The target in these notes is a DUF4367 domain-containing protein from Paenibacillus, where DUF stands for "domain of unknown function"; the sequence shown may be only one domain of it. The binder is a nanobody, a single antibody domain that usually reaches its target through three variable loops, the CDRs.

Target sequence: MKKYILLILLVFAASGNTCSASPQVTEKILHETQVKFKPIYLEVPKTWKVVTKTYKTQYIISYFSSDDDFILGLVEQNSDNKKIDSSKSPTASTYTLNSITYHYYPYVGEAKGGALYWIDDGVYFDMDSHKLTKDEMINLAQTI

Starting binder sequence: EVQLVESGGGLVQAGGSLRLSCVASGIDIDLYYMAWYRQPPGNERDWVATIVGDKTSYADSVKGRFTVSRDNAKNTLYLQMNSLEPEDTATYYCWDKLEKIWGQGTLVTVSS

Predicted structure:
Amino acid sequence: MKKYILLILLVFAASGNTCSASPQVTEKILHETQVKFKPIYLEVPKTWKVVTKTYKTQYIISYFSSDDDFILGLVEQNSDNKKIDSSKSPTASTYTLNSITYHYYPYVGEAKGGALYWIDDGVYFDMDSHKLTKDEMINLAQTI
Amino acid sequence: EVQLVESGGGLVQAGGSLRLSCVASGIDIDLYYMAWYRQPPGNERDWVATIVGDKTSYADSVKGRFTVSRDNAKNTLYLQMNSLEPEDTATYYCWDKLEKIWGQGTLVTVSS
């Protein structure tokens, strides 16, 4: 327990900002904010725009191209008692790396894209994209 | 309490048009993406259309005939259905991804 606290403090101290970031659009937290962790961002090209909103106990993080085309969305919340069971979906697939299992559900029909779900370090993640492939989504998910 | 209420379904002849509405309460419809699904009699729910921000996407079976849109002032999602075919007969449902909640549905019957 204390070892993890010291590790968190070291990470916090080391996050003294060396990033020269392009402007990221961070949306104001509106209404009933109860999220107990800081929003976690994907490592994306600096030309992408990011809008962060809150809803109840969730962060809603939407990623757009420089031309304002929607690329993907990421919803984050405490995992609490959430479980991800894709075994009953015939089109779902899983990928496990470093003790994290990613559950991919392709969109039904002929639309490109899908949803990717995983739990990491007490956070439940729900990623959606109509533009990215499964592998591209998993690669982005691993940047967290 | 979050609720989605669909309306605008009915009986229409092939080639006709209908506009469905989905009125949301307890949630703003522009927070994240919303979708229309349909369930033909005796079948599974099929995806019809999605809207997020200003971007829309459609199942191939409805492309060019259906248009999803949103009126944020009325907190209402629309589905404009043109050139209806008997195969479009289904109960149509509004879906909110963020709350993972369905509306109660509105029946569309397309007669030949």

Residues are numbered sequentially along each chain, not by an antibody scheme. Nobody measured binding here: the structures and the outcomes alike are computed predictions.

The site on the target combines strands and loops. Tyr55, Ile60 and Val75 offer an oily, partly aromatic surface, with Phe64 and Phe70 adding more. Asp126 and Asp128 supply negative charge, as do Asp68 and Asp69 in a loop, while Lys53 and Lys56 are positive. In the starting model, the binder's Leu98 in CDR3 lay against target Tyr55, Ile60 and Val75, and its Lys97 formed salt bridges with Asp126 and Asp128. This binder was the first parent, the design against which a variant is compared.

The first variant put methionine in place of Leu98, in CDR3, and it ranked lower than the parent. Leucine had touched target Tyr55, Ile60 and Val75; methionine kept the last two but lost Tyr55, and the binder shifted its pose. Both side chains are oily, so polarity cannot explain the drop; the lost contact with the tyrosine ring may. The parent was kept.

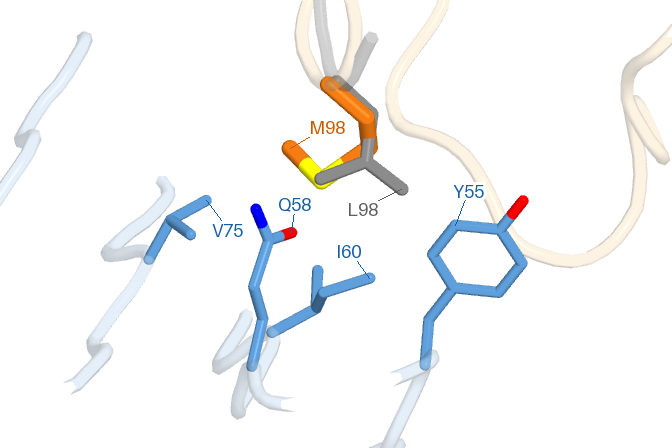
Methionine in place of Leu98, with the old side chain in gray, the new one in orange and target residues Tyr55, Gln58, Ile60 and Val75 in blue. In every panel, a dashed line is a polar contact in that particular model; a bond that most other predictions lack is treated as absent in the text.

Next came arginine in place of Leu31, in CDR1. Predicted binding was about the same, and the parent stayed. Both side chains lay against target Tyr55, although the binder's Glu99 lost its salt bridge with Lys56. Arginine's long carbon chain can probably cover a tyrosine ring much as leucine does.

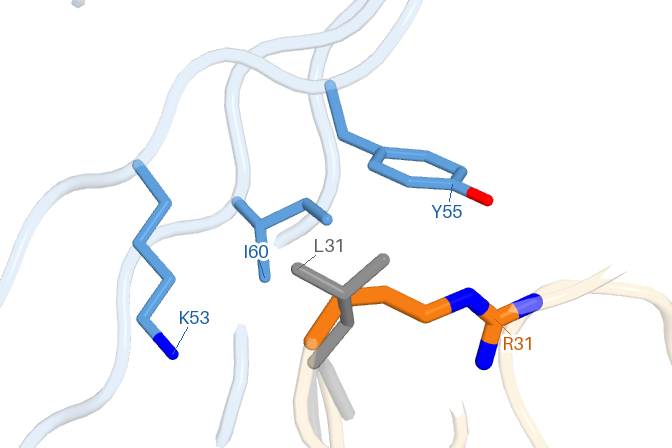
Arginine in place of Leu31, near target residues Lys53, Tyr55 and Ile60.

Two replacements were then made together: asparagine in place of Thr50, in CDR2, and arginine in place of Leu98. This variant ranked far lower, so the parent was unchanged. Thr50 had rested on target His130, and Leu98 on the Tyr55, Ile60 and Val75 patch. The model gave no reliable placement for the variant, so its new contacts cannot be read. A charged arginine in an oily patch is a plausible culprit, but the two replacements were not separated.

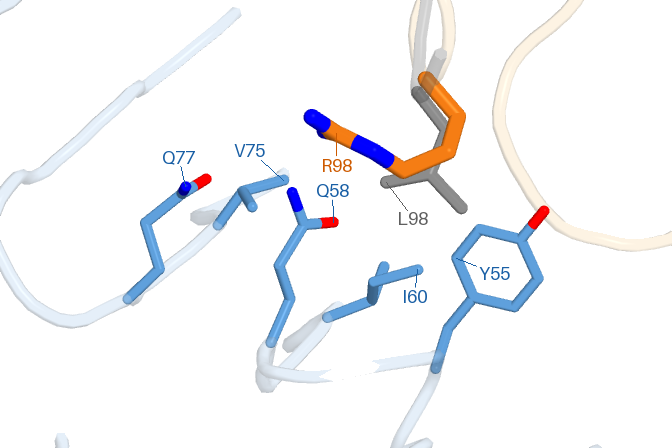
Arginine in place of Leu98, with target residues Tyr55, Gln58, Ile60, Val75 and Gln77.

Isoleucine in place of Leu98 was predicted to boost binding, and this variant became the new parent. Isoleucine kept target Tyr55 and Ile60 but gave up Val75. Nearby, the binder's Leu31 gained contact with Ile60, and its backbone formed a hydrogen bond to Lys53. The likely lesson is that the patch accepts an oily side chain here but is sensitive to its shape.

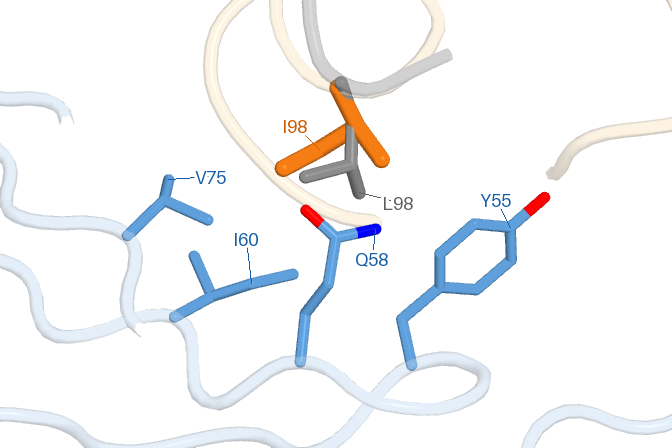
Isoleucine in place of Leu98, with target residues Tyr55, Gln58, Ile60 and Val75.

The next variant paired phenylalanine in place of Leu31 with asparagine in place of Glu99, in CDR3. It ranked higher and became the parent. The contacts do not readily explain this. Leu31 had touched target Tyr55 and Ile60, and Glu99 had hydrogen-bonded to Tyr55 and bridged to Lys56, yet neither new side chain held a lasting contact. The pose shifted, and the binder's Tyr32 and Tyr33 gained contacts with Lys53 and Gly73 respectively. Neither replacement can be credited alone.

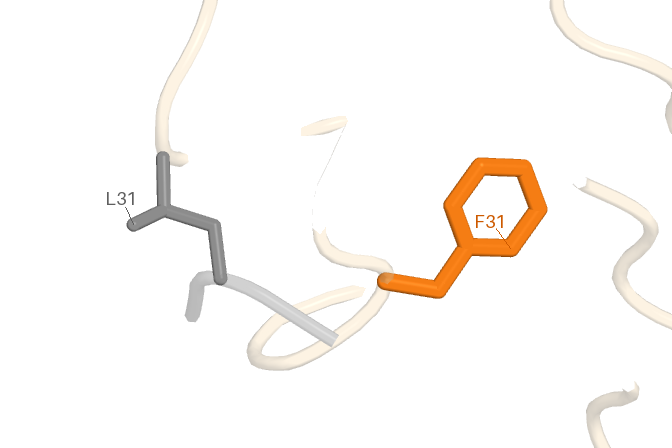
Phenylalanine in place of Leu31, with the old binder laid onto the new pose and no target residue close enough to be drawn.

Leucine in place of Tyr32 was then combined with phenylalanine in place of Tyr33, both in CDR1. Predicted binding was far weaker, and the parent stayed. Tyr32 had covered target Lys53 and Ile60; leucine only grazed Lys53. Tyr33 had hydrogen-bonded to Asp128 and to the backbone of Gly73; phenylalanine still lay against Phe70 and Gly73 and added Ile60, but those hydrogen bonds were gone. Phenylalanine lacks tyrosine's hydroxyl, which may account for part of the fall.

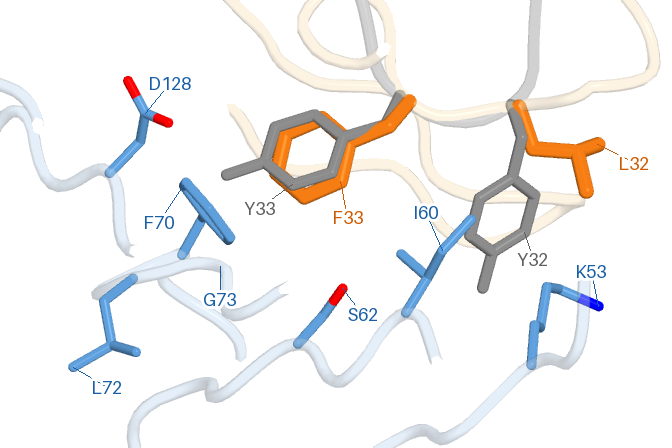
Phenylalanine in place of Tyr33 and leucine in place of Tyr32, with target residues Lys53, Ile60, Ser62, Phe70, Leu72, Gly73 and Asp128.

Glycine in place of Lys55, in CDR2, was predicted to diminish binding, so the parent was retained. Lysine had rested on target Phe64 and formed a salt bridge with Asp68; glycine made only slight contact with Phe64. Glycine has no side chain with which to replace that charge, which probably hurt. The binder's Tyr32 also let go of Lys53 and Ile60.

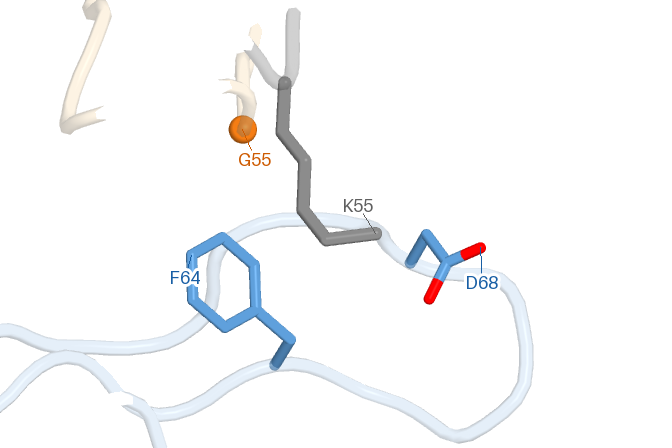
Glycine in place of Lys55, with target residues Phe64 and Asp68.

The same glycine in place of Lys55 was tried again, now with arginine in place of Lys97, in CDR3. This variant ranked far higher and became the parent. Because glycine alone had ranked lower against the same parent, the arginine made the difference, at least in this setting. Lys97 had bridged to target Asp126 and rested on Asp128; Arg97 bridged to both. Arginine spreads its positive charge over a larger group, which may suit a pair of acids.

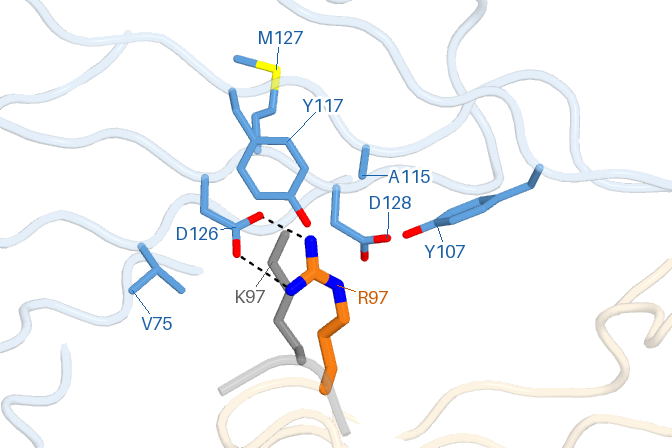
Arginine in place of Lys97, with target residues Val75, Tyr107, Ala115, Tyr117, Asp126, Met127 and Asp128.

Asparagine in place of Tyr32 and isoleucine in place of Asn99 came together, and the variant ranked far lower, leaving the parent in place. Tyr32 had covered target Lys53 and Ile60 and hydrogen-bonded to Ser62; asparagine held nothing steadily. Asn99 had hydrogen-bonded to Tyr55, which isoleucine merely brushed. Asparagine lacks the tyrosine ring and isoleucine has no polar group, so both losses make sense, but their shares are unknown.

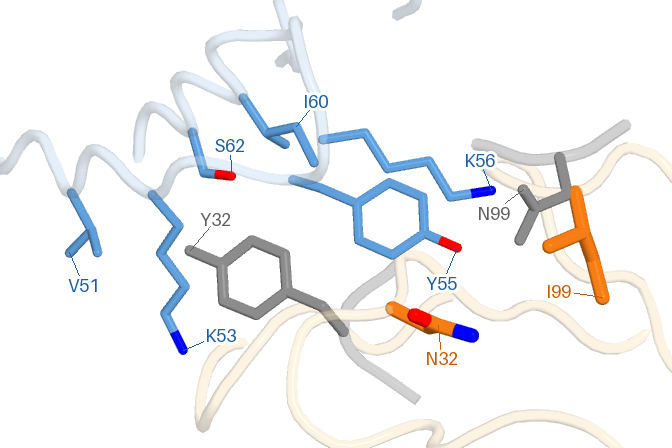
Asparagine in place of Tyr32 and isoleucine in place of Asn99, with target residues Val51, Lys53, Tyr55, Lys56, Ile60 and Ser62.

With phenylalanine in place of Asp28, in CDR1, and alanine in place of Ser57, in CDR2, predicted binding was much weaker; the parent stood. Asp28 had touched target Tyr55, while phenylalanine found no stable partner. Position 57 made the same faint contacts with Phe70 and Lys131 before and after. The binder's Tyr32 moved from Lys53 and Ile60 to Tyr55. These changes do not fully explain so large a fall, and the pair was not split.

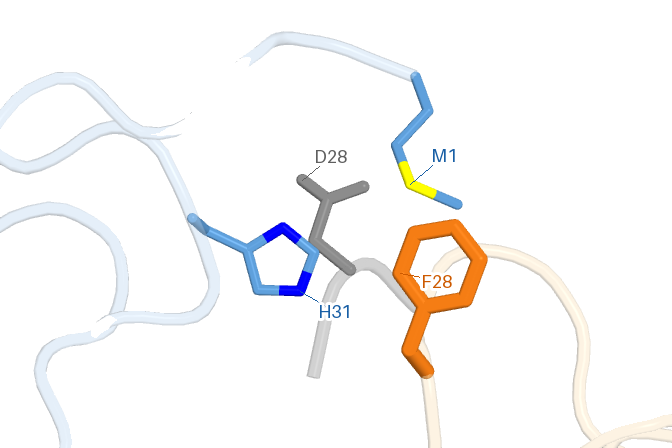
Phenylalanine in place of Asp28, with the old binder laid onto the new pose and target residues Met1 and His31.

Valine in place of Tyr33 was joined by methionine in place of Asn99. This variant also ranked far below the parent, which was kept. Tyr33 had lain against target Phe70 and Asp128 and hydrogen-bonded to Asp128; Asn99 had hydrogen-bonded to Tyr55. No trustworthy pose emerged, so the new contacts are unknown. Both replacements removed polar groups that had met the target, a likely cost that cannot be divided between them.

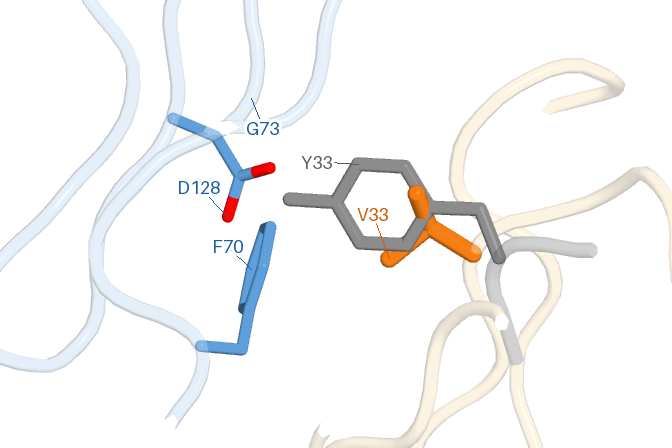
Valine in place of Tyr33, with target residues Phe70, Gly73 and Asp128.

Phenylalanine in place of Tyr33 was next combined with tyrosine in place of Gly55. Binding was predicted to be far weaker, and the parent did not change. Phenylalanine lost Phe70 and the hydrogen bond to target Asp128, settling on Ile60 instead. The binder's new tyrosine did gain firmer contact with Phe64 and Asp68, but the pose shifted. Added bulk at position 55 may have disturbed the fit, though the lost hydroxyl at 33 is an equal suspect.

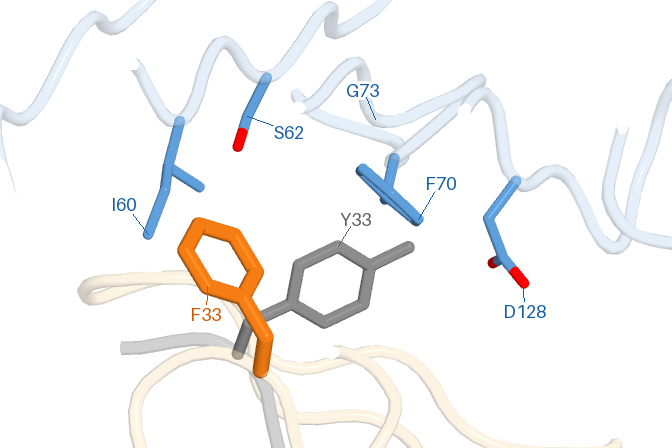
Phenylalanine in place of Tyr33, with target residues Ile60, Ser62, Phe70, Gly73 and Asp128.

Phenylalanine in place of Gly55 then came with lysine in place of Arg97, and the variant ranked far lower; the parent remained. The new phenylalanine rested on target Phe64 and Asp68, and lysine kept the listed contacts with Asp126 and Asp128. The pose moved, however, and the binder's Tyr33 lost Asp128. Counting salt bridges therefore does not explain the result. Lysine at 97 beside glycine at 55 had already ranked lower in an earlier variant, so the reversal was probably harmful in itself; the phenylalanine's share is unclear.

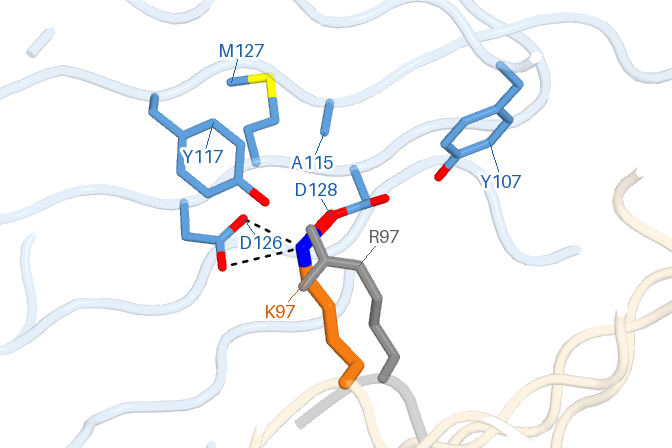
Lysine in place of Arg97, with target residues Tyr107, Ala115, Tyr117, Asp126, Met127 and Asp128.

Serine in place of Asn99, made alone, was predicted to diminish binding greatly, and the parent held. Asparagine's hydrogen bond to target Tyr55 disappeared, and serine made no lasting contact. Serine is polar too, but shorter, so it may not reach. The binder's Tyr32 also left Lys53 and Ile60 for Tyr55.

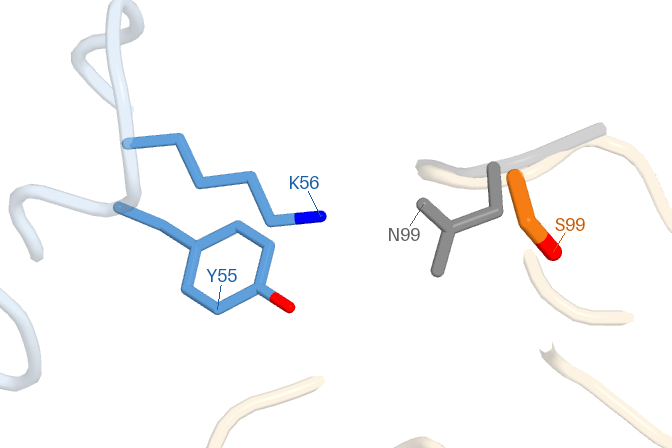
Serine in place of Asn99, with target residues Tyr55 and Lys56.

Leucine in place of Phe31 and leucine in place of Ile98 were made together. The variant ranked level with the parent, which was not replaced. Leu31 gained target Tyr55, while Leu98 kept Ile60 but lost Tyr55. Asn99 lost its hydrogen bond to Tyr55, yet the backbone of the binder's Asp30 gained one to Lys53. Gains and losses may have roughly cancelled.

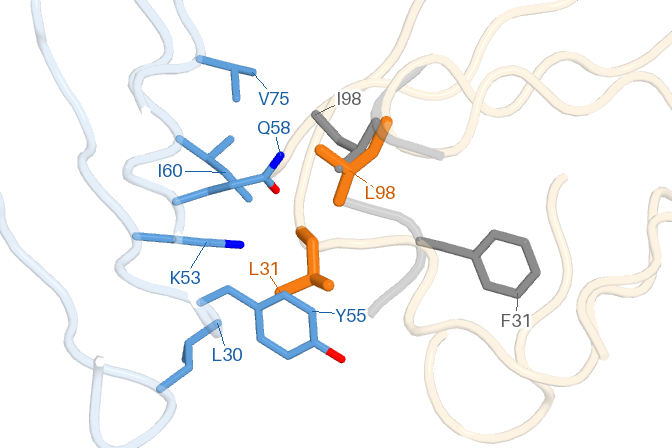
Leucine in place of Ile98 and leucine in place of Phe31, with target residues Leu30, Lys53, Tyr55, Gln58, Ile60 and Val75.

The best design overall was therefore the parent carrying Phe31, Gly55, Arg97, Ile98 and Asn99, which ranked far above the starting binder.

Final binder sequence: EVQLVESGGGLVQAGGSLRLSCVASGIDIDFYYMAWYRQPPGNERDWVATIVGDGTSYADSVKGRFTVSRDNAKNTLYLQMNSLEPEDTATYYCWDRINKIWGQGTLVTVSS

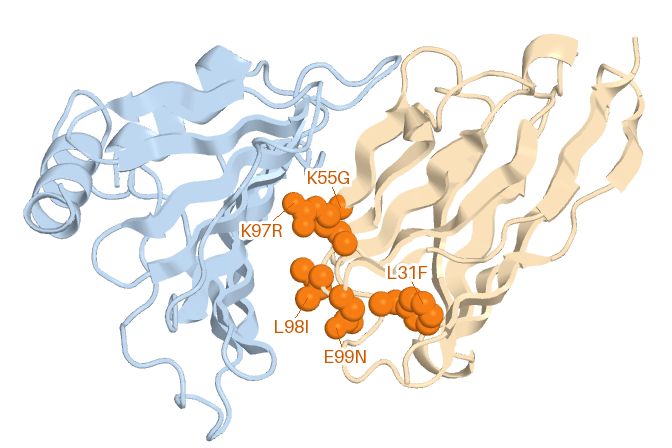
The whole final complex, with the target in pale blue, the binder in pale orange and the side chains that differ from the start as orange spheres.

For this target, the predictions favor a binder that meets charge with charge and oil with oil. Position 97 should be positive, with arginine preferred to lysine, facing target Asp126 and Asp128. Position 98 should be oily and well shaped for Tyr55 and Ile60: isoleucine outranked leucine at first, though a later paired change blurred that preference, and methionine ranked lower. Arginine there is best avoided, with the caution that it was tested only alongside a second change.

At position 99 asparagine is favored, since serine alone was costly; the oily replacements also fared badly, but in pairs. Its hydrogen bond to target Tyr55 is a likely reason, not a proven one. Tyrosines at 32 and 33 appear valuable, one covering Lys53 and Ile60, the other reaching Phe70 and Asp128. Every variant that removed either ranked far lower, though always with a companion change.

Position 31 is tolerant, accepting leucine, arginine or phenylalanine. At position 55, glycine worked well beside Arg97 but not beside Lys97, and large aromatic residues there are a risk, again judged only from pairs. Asp28 is best left alone until its replacement is tested singly. More contact did not reliably mean stronger predicted binding: several variants gained contacts and still ranked far lower.